The target was an N-acetyltransferase from Actinomycetes.

Target sequence: MAQYTDKNGTAVTVDHDDALTAFVVRDEHGEYAGKSEFRDRDDARIFFHTEVDDRFGGRGLGTALVRGAVEATRAEGITVVPICPMVKAFLEKNDDEFTGAWRRPSPDDLAWIRGGGGN

Starting binder sequence: DPVEEFEELSDDLMDAYYAGDREAFERFADEGRRFIRENRDADREIAEEMEELIDIIYYLFDRLN

Computed backbone of the complex, before any changes:
Amino acid sequence: MAQYTDKNGTAVTVDHDDALTAFVVRDEHGEYAGKSEFRDRDDARIFFHTEVDDRFGGRGLGTALVRGAVEATRAEGITVVPICPMVKAFLEKNDDEFTGAWRRPSPDDLAWIRGGGGN
Amino acid sequence: DPVEEFEELSDDLMDAYYAGDREAFERFADEGRRFIRENRDADREIAEEMEELIDIIYYLFDRLN
Repeated sequence: MAQYTDKNGTAVTVDHDDALTAFVVRDEHGEYAGKSEFRDRDDARIFFHTEVDDRFGGRGLGTALVRGAVEATRAEGITVVPICPMVKAFLEKNDDEFTGAWRRPSPDDLAWIRGGGGN
Repeated sequence: DPVEEFEELSDDLMDAYYAGDREAFERFADEGRRFIRENRDADREIAEEMEELIDIIYYLFDRLN
């Protein structure tokens, strides 16, 4: 369990949820606020869907979620591969911090995710 | 070089998707369809890969809506 902050400084958590194959952000009360779904392939974690519940819009929880997901993935030694635009934008904005930790998806990665990503 | 052209188009298509720019995507998809026509006789596999790539990125756009 990792603690992050929303854009107002309020504590939120980002956790790896094995059942959802996703990282989940929860608010200060532990309520589900959003997820970033992935599938692992070789040494890569491919993020293909990121959402934040409309009830939590405008708080910066998407940024917190993505940072938590990327930091946890890097800590595991797994390369981040962003199909999700939000994950891609975060990595580009913070590329100096995450140099060498991510790469663009290949056409083969895209086809694999469309085909179910190992499911 | 068809492989180099494929890679450049792939990047252009994905960049349009990341930007949420459907109009740019459609323009690059038109270029992709031209690539398909130009290569299908000489390299059916690379032409089929481009066709599939265009379809996948349409699928990705739908998930963002």

Every structure and every effect on binding described here was predicted by computation rather than measured.

## Variant 1: L60I

L60I left the predicted affinity about level with that of the starting design, the first baseline. In binder helix 3, Leu60 had packed against target Ile83. Ile60 only grazed target Ile83 and Leu110, while binder Leu53 gained contact with target Pro107. Rearranging a hydrophobic side chain without enlarging it apparently offered little, and the mutation was not kept.

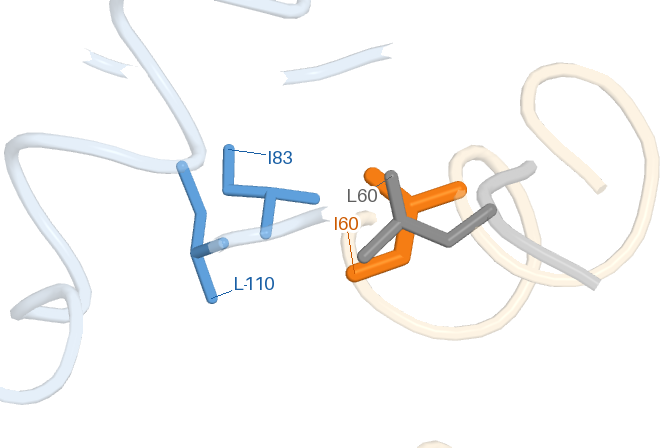
L60I beside target Ile83 and Leu110, with the old side chain gray, the new one orange and target residues blue. These views use one predicted model apiece and draw its polar contacts as dashes; the description keeps to bonds found in a majority of the models.

## Variant 2: Y18I + L60Q + R63E

The Y18I + L60Q + R63E variant was expected to bind far less tightly than the baseline. In binder helix 1, Tyr18 had hydrogen-bonded to the backbone of target Pro82 and lain against Pro85 and Lys88. In helix 3, Leu60 and Arg63 had touched target Ile83 and Phe48, respectively. The variant could not be placed reliably, so its contacts were unknown. Isoleucine's inability to form a side-chain hydrogen bond was one possible cause, and the mutations were discarded.

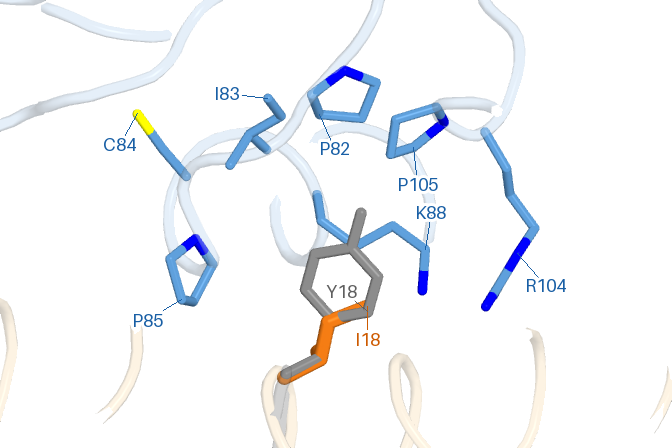
Y18I near target Pro82, Pro85 and Lys88, with the variant overlaid on the earlier pose.

## Variant 3: M14L + Y17E + R63H

With M14L + Y17E + R63H, the modelled complex seemed far more loosely bound. In binder helix 1, Met14 had rested on target Leu110, and Tyr17 had packed against target Pro85 and hydrogen-bonded to the Ile83 backbone. Binder Arg63 had met target Phe48. Again no dependable pose emerged. A charged glutamate may have suited the nonpolar surface around Pro85 poorly, but no mutation could be singled out, and the baseline stood.

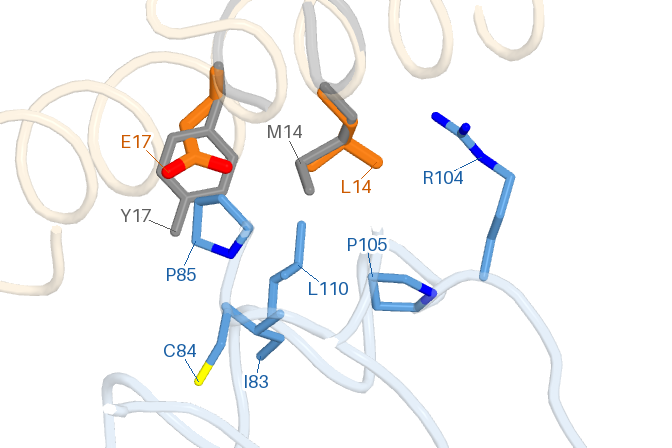
M14L and Y17E near target Ile83, Pro85 and Leu110, with the variant overlaid on the earlier pose.

## Variant 4: L64F

L64F outperformed the baseline in predicted binding. Near the end of binder helix 3, Leu64 had contacted target Pro85, whereas Phe64 lay against Phe48 and His49 on a target strand. Packing among aromatic rings plausibly explained the gain, which came even though binder Tyr17 lost its hydrogen bond to the target Ile83 backbone. This variant became the baseline.

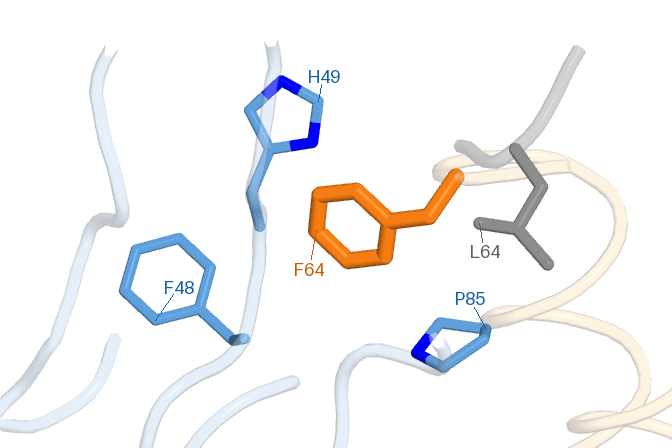
L64F with target Phe48, His49 and Pro85.

## Variant 5: F6Y + Y59W + L60F

For F6Y + Y59W + L60F, the model indicated greatly improved binding. Where binder Leu60 had packed against target Ile83, Phe60 also reached Leu110 and Ile113, bridging a target loop and helix. Binder Trp59 lay against target Arg114 as tyrosine had, and binder Glu52 gained a salt bridge to that arginine. In helix 1, Tyr6 made less contact with target Pro107 than Phe6 had.

Fuller coverage of the hydrophobic patch by Phe60 was the most natural explanation, although it was not tested alone. All three mutations were carried forward.

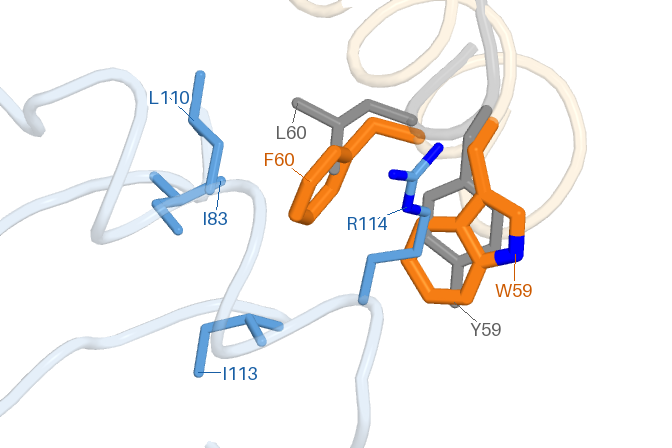
L60F and Y59W with target Ile83, Leu110, Ile113 and Arg114.

## Variant 6: D11Y + D15S + Y17W

D11Y + D15S + Y17W lowered the predicted affinity. Asp11 and Asp15, a turn apart in binder helix 1, had both formed salt bridges with target Arg104; their neutral replacements made no lasting contact. Binder Trp17 met target Ile83, Pro105 and Leu110, where Tyr17 had met Pro85.

Binder Met14 added contacts with target Ser106 and Pro107. Binder Tyr18 gained a backbone hydrogen bond with target Lys88 but lost its hold on Pro82, Ile83 and Pro85. The new packing apparently could not repay these losses, and the variant was dropped.

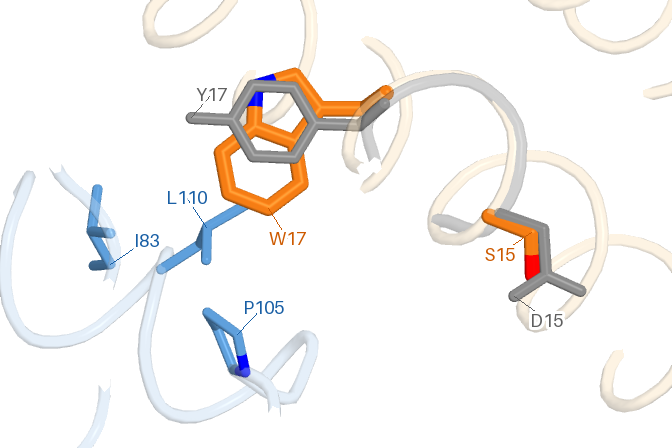
Y17W and D15S with target Ile83, Pro105 and Leu110, the old binder overlaid on the new pose.

## Variant 7: Y18Q + I56T + N65M

The Y18Q + I56T + N65M variant was predicted to bind more tightly than the baseline. Binder Gln18 gave up tyrosine's packing on target Ile83 and Pro85 but stayed against Lys88, and it hydrogen-bonded to the backbones of both Pro82 and Ile83 rather than Pro82 alone. An amide, being both donor and acceptor, suits exposed backbone.

In binder helix 3, Thr56 lost isoleucine's contact with target Ala111, kept Leu110 and Arg114, and added a hydrogen bond to the arginine. At the binder's tail, Met65 packed against target Pro85, whereas Asn65 had lacked a steady partner. Binder Tyr17 loosened from that proline, and Met14 gained target Pro107. The three mutations entered the baseline together, their individual contributions unresolved.

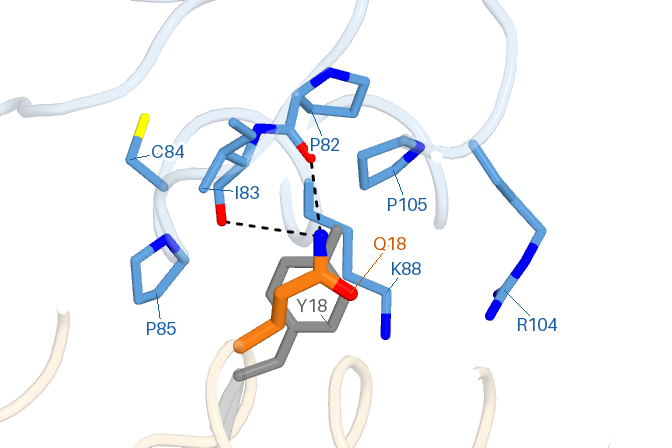
Y18Q with target Pro82, Ile83, Pro85 and Lys88.

## Variant 8: E52M + F60I + F64Y

With E52M + F60I + F64Y, all in binder helix 3, the predicted complex appeared much looser. Ile60 retained target Leu110 but lost the ring's contacts with Ile83 and Ile113. Tyr64 still met target Phe48 and His49. Binder Glu52 no longer had a steady partner in the baseline, and Met52 found none. The contacts pointed to reduced packing at position 60, though a cost from the other mutations remained possible. None was kept.

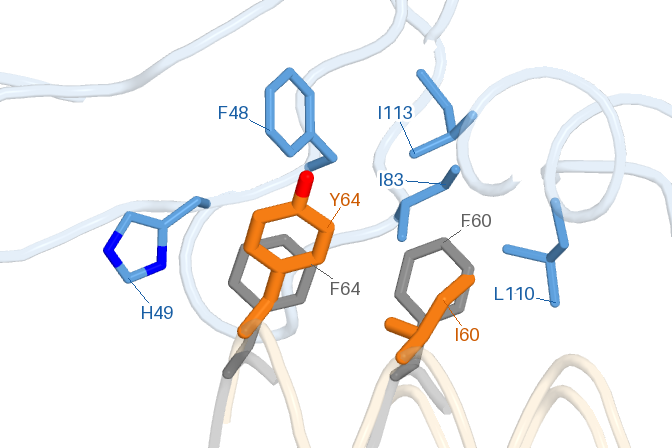
F64Y and F60I with target Phe48, His49, Ile83, Leu110 and Ile113.

## Variant 9: D15Y + L53S + D55E

D15Y + L53S + D55E fell short of the baseline in computed binding. Binder Asp15 had been forming salt bridges with target Lys88 and Arg104, and uncharged Tyr15 engaged neither. In helix 3, the small Ser53 only brushed target Pro107, which Leu53 had packed against; binder Met14 lost that proline too. Binder residue 55 stayed marginal to target Arg114. Lost charge pairing and thinner packing could both have contributed, and the baseline was retained.

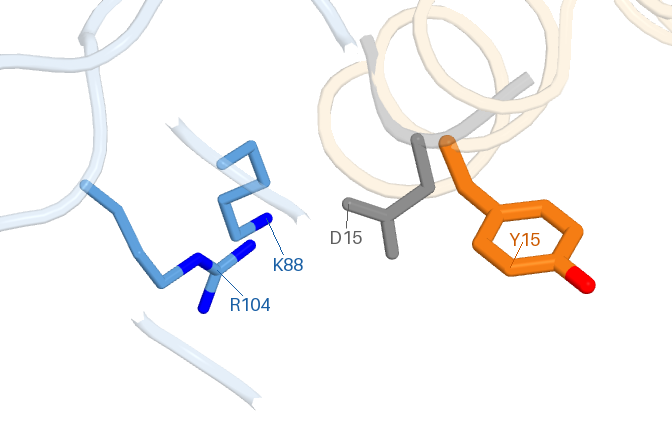
D15Y with target Lys88 and Arg104.

## Variant 10: D62N

For D62N, the model indicated essentially unaltered binding. Neither aspartate nor asparagine at this position in binder helix 3 made sustained contact with the target, so removing the charge presumably disturbed no pairing across the interface. The baseline kept Asp62.

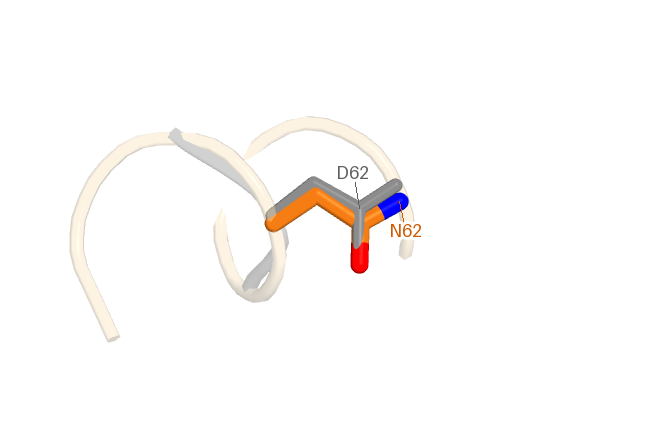
D62N, with no target residue near enough to be shown.

## Variant 11: Y6D

Y6D gave about the same predicted affinity as the baseline. Tyr6, early in binder helix 1, had only skimmed target Pro107, and Asp6 had no steady partner. Tolerance of so drastic a substitution suggested that the ring contributed little, and hence that F6Y had probably not driven the gain in variant 5. Tyr6 was left in place.

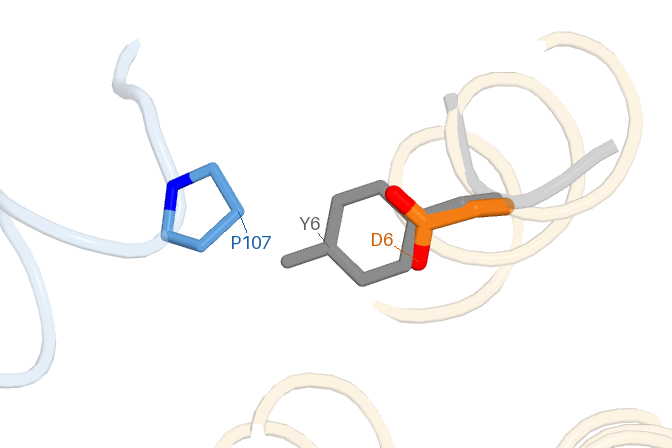
Y6D with target Pro107.

## Variant 12: Y17E + F60H + M65K

The Y17E + F60H + M65K variant was expected to bind much more weakly than the baseline, and its pose shifted. Binder His60 hydrogen-bonded to target His49 instead of covering Ile83, Leu110 and Ile113. Binder Lys65 lost methionine's contact with target Pro85, while Glu17, replacing a lightly engaged tyrosine, lay against that proline.

Binder Met14 left target Pro107 and Leu110. Binder Asp11 exchanged target Arg104 for Lys88, coming close to the like-charged Glu92, and binder Glu7 took over Arg104. The new polar contacts seemed a poor substitute for hydrophobic packing, and the variant was set aside.

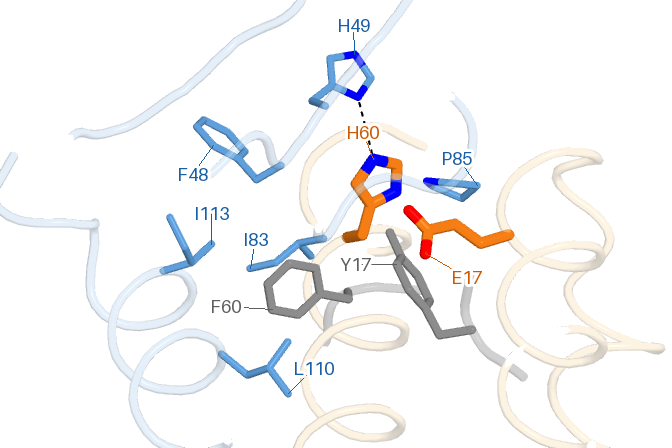
F60H and Y17E with target His49, Ile83, Pro85, Leu110 and Ile113.

## Variant 13: M14F + D55K + W59Y

With M14F + D55K + W59Y, the modelled complex seemed less tightly bound. Binder Met14 had lain along target Ser106, Pro107 and Leu110; the more rigid Phe14 kept Leu110 but otherwise met Ile83 and Pro105. Binder Tyr59 still packed against target Arg114 with a smaller ring, and Lys55, though as peripheral as Asp55, put a positive charge near that arginine. The contacts did not identify a single cause, and the baseline was unchanged.

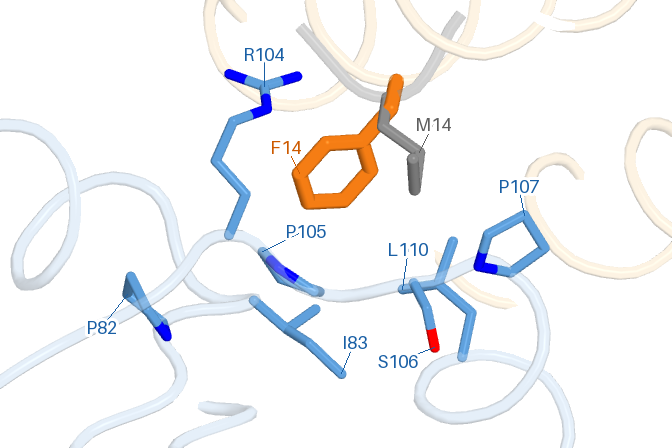
M14F with target Ile83, Pro105, Ser106, Pro107 and Leu110.

## Variant 14: M14P + D55S + F60L

M14P + D55S + F60L ranked far below the baseline in predicted binding and yielded no trustworthy pose. Binder Met14 and Phe60 had both packed on target Leu110 and its neighbors, while Asp55 had hardly reached target Arg114. Proline lacks the backbone NH needed within a helix and may have distorted helix 1, and Leu60 had covered less surface than phenylalanine in earlier designs. The mutations were not adopted.

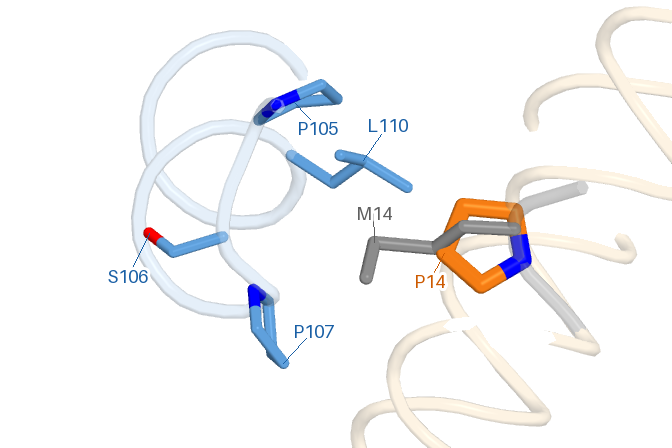
M14P near target Ser106, Pro107 and Leu110, with the variant overlaid on the earlier pose.

## Variant 15: R44P

The model showed little change in binding for R44P. Residue 44 of binder helix 3 had no steady target contact before or after. It lay near the beginning of the helix, where proline is generally easier to accommodate, which may explain the tolerance. The baseline retained Arg44.

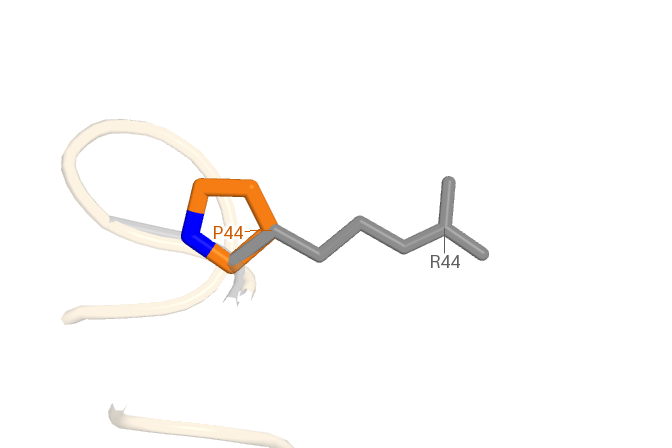
R44P, with no target residue within drawing distance.

## Variant 16: D11E + Q18N + D55E

D11E + Q18N + D55E reduced the predicted affinity. Although binder Glu11 preserved the charge of Asp11, its salt bridge to target Arg104 dwindled to a glancing contact. The shorter Asn18 kept the hydrogen bond to the target Ile83 backbone and added one to Lys88, but lost the bond to Pro82. Binder Glu55 remained peripheral to target Arg114. Side-chain length therefore appeared to matter at position 11, 18 or both, and the variant was dropped.

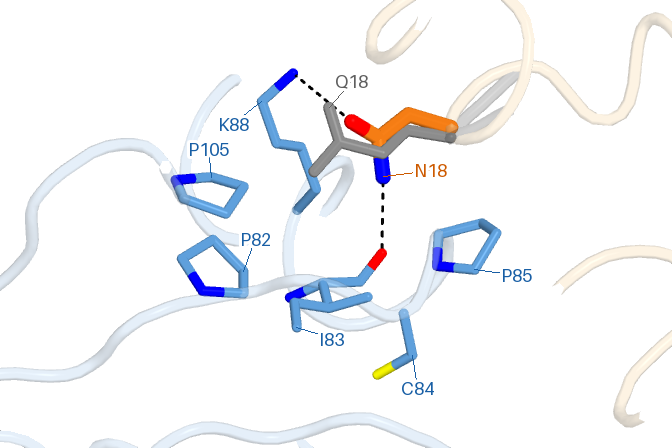
Q18N with target Pro82, Ile83 and Lys88.

## Variant 17: M65Q

The M65Q variant was expected to bind about as well as the baseline. At the binder's C-terminus, Gln65 only grazed target Pro85, against which Met65 had packed. That packing thus seemed dispensable, hinting that the gain in variant 7 owed more to positions 18 and 56. Met65 was retained.

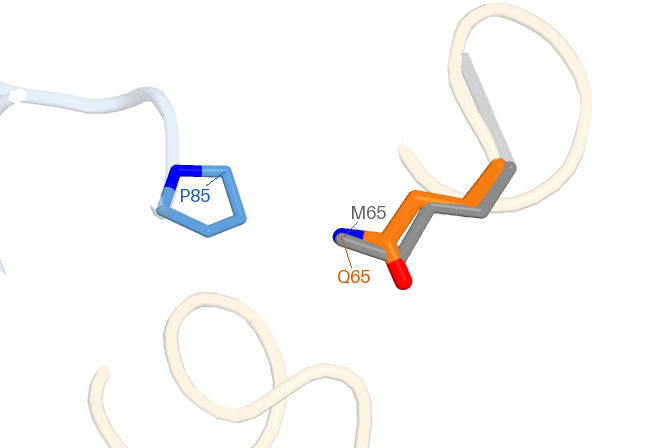
M65Q with target Pro85.

## The final design

Variant 7 was the best design overall, carrying F6Y + Y18Q + I56T + Y59W + L60F + L64F + N65M. Its interface was modelled with confidence, and its predicted binding was far better than that of the starting design.

Final binder sequence: DPVEEYEELSDDLMDAYQAGDREAFERFADEGRRFIRENRDADREIAEEMEELIDTIYWFFDRFM

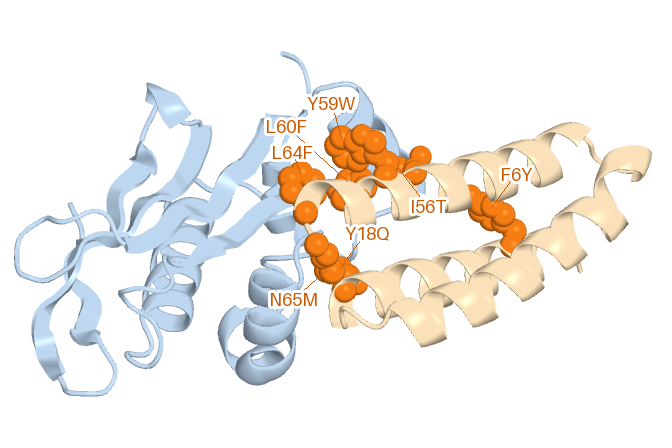
The final complex, with the target pale blue, the binder pale orange and side chains that differ from the start as orange spheres.

## What the predictions favored

The predictions favored a hydrophobic center: phenylalanine at binder position 60 across target Ile83, Leu110 and Ile113, and methionine at 14 along target Ser106, Pro107 and Leu110. Binder Leu53 and Ile57 supported these on target Pro107 and Leu110, respectively. Phenylalanine at 64, against target Phe48 and His49, was the only gain traced to a single mutation.

Around this center, the preferred design placed aspartates at binder positions 11 and 15 against target Arg104, with Asp15 also reaching Lys88. Binder Gln18 hydrogen-bonded to the backbone of target Pro82 and Ile83, while binder Thr56 and Trp59 offered target Arg114 a hydroxyl and a broad ring. Binder positions 6, 44, 62 and 65 each tolerated a substitution with little predicted effect.

The changes to avoid were inferred from combined mutations and were therefore less certain. The predictions disfavored variants that removed or lengthened the helix 1 aspartates, replaced Met14 or Tyr17, put isoleucine or asparagine at 18, or exchanged Phe60 for a smaller or more polar side chain.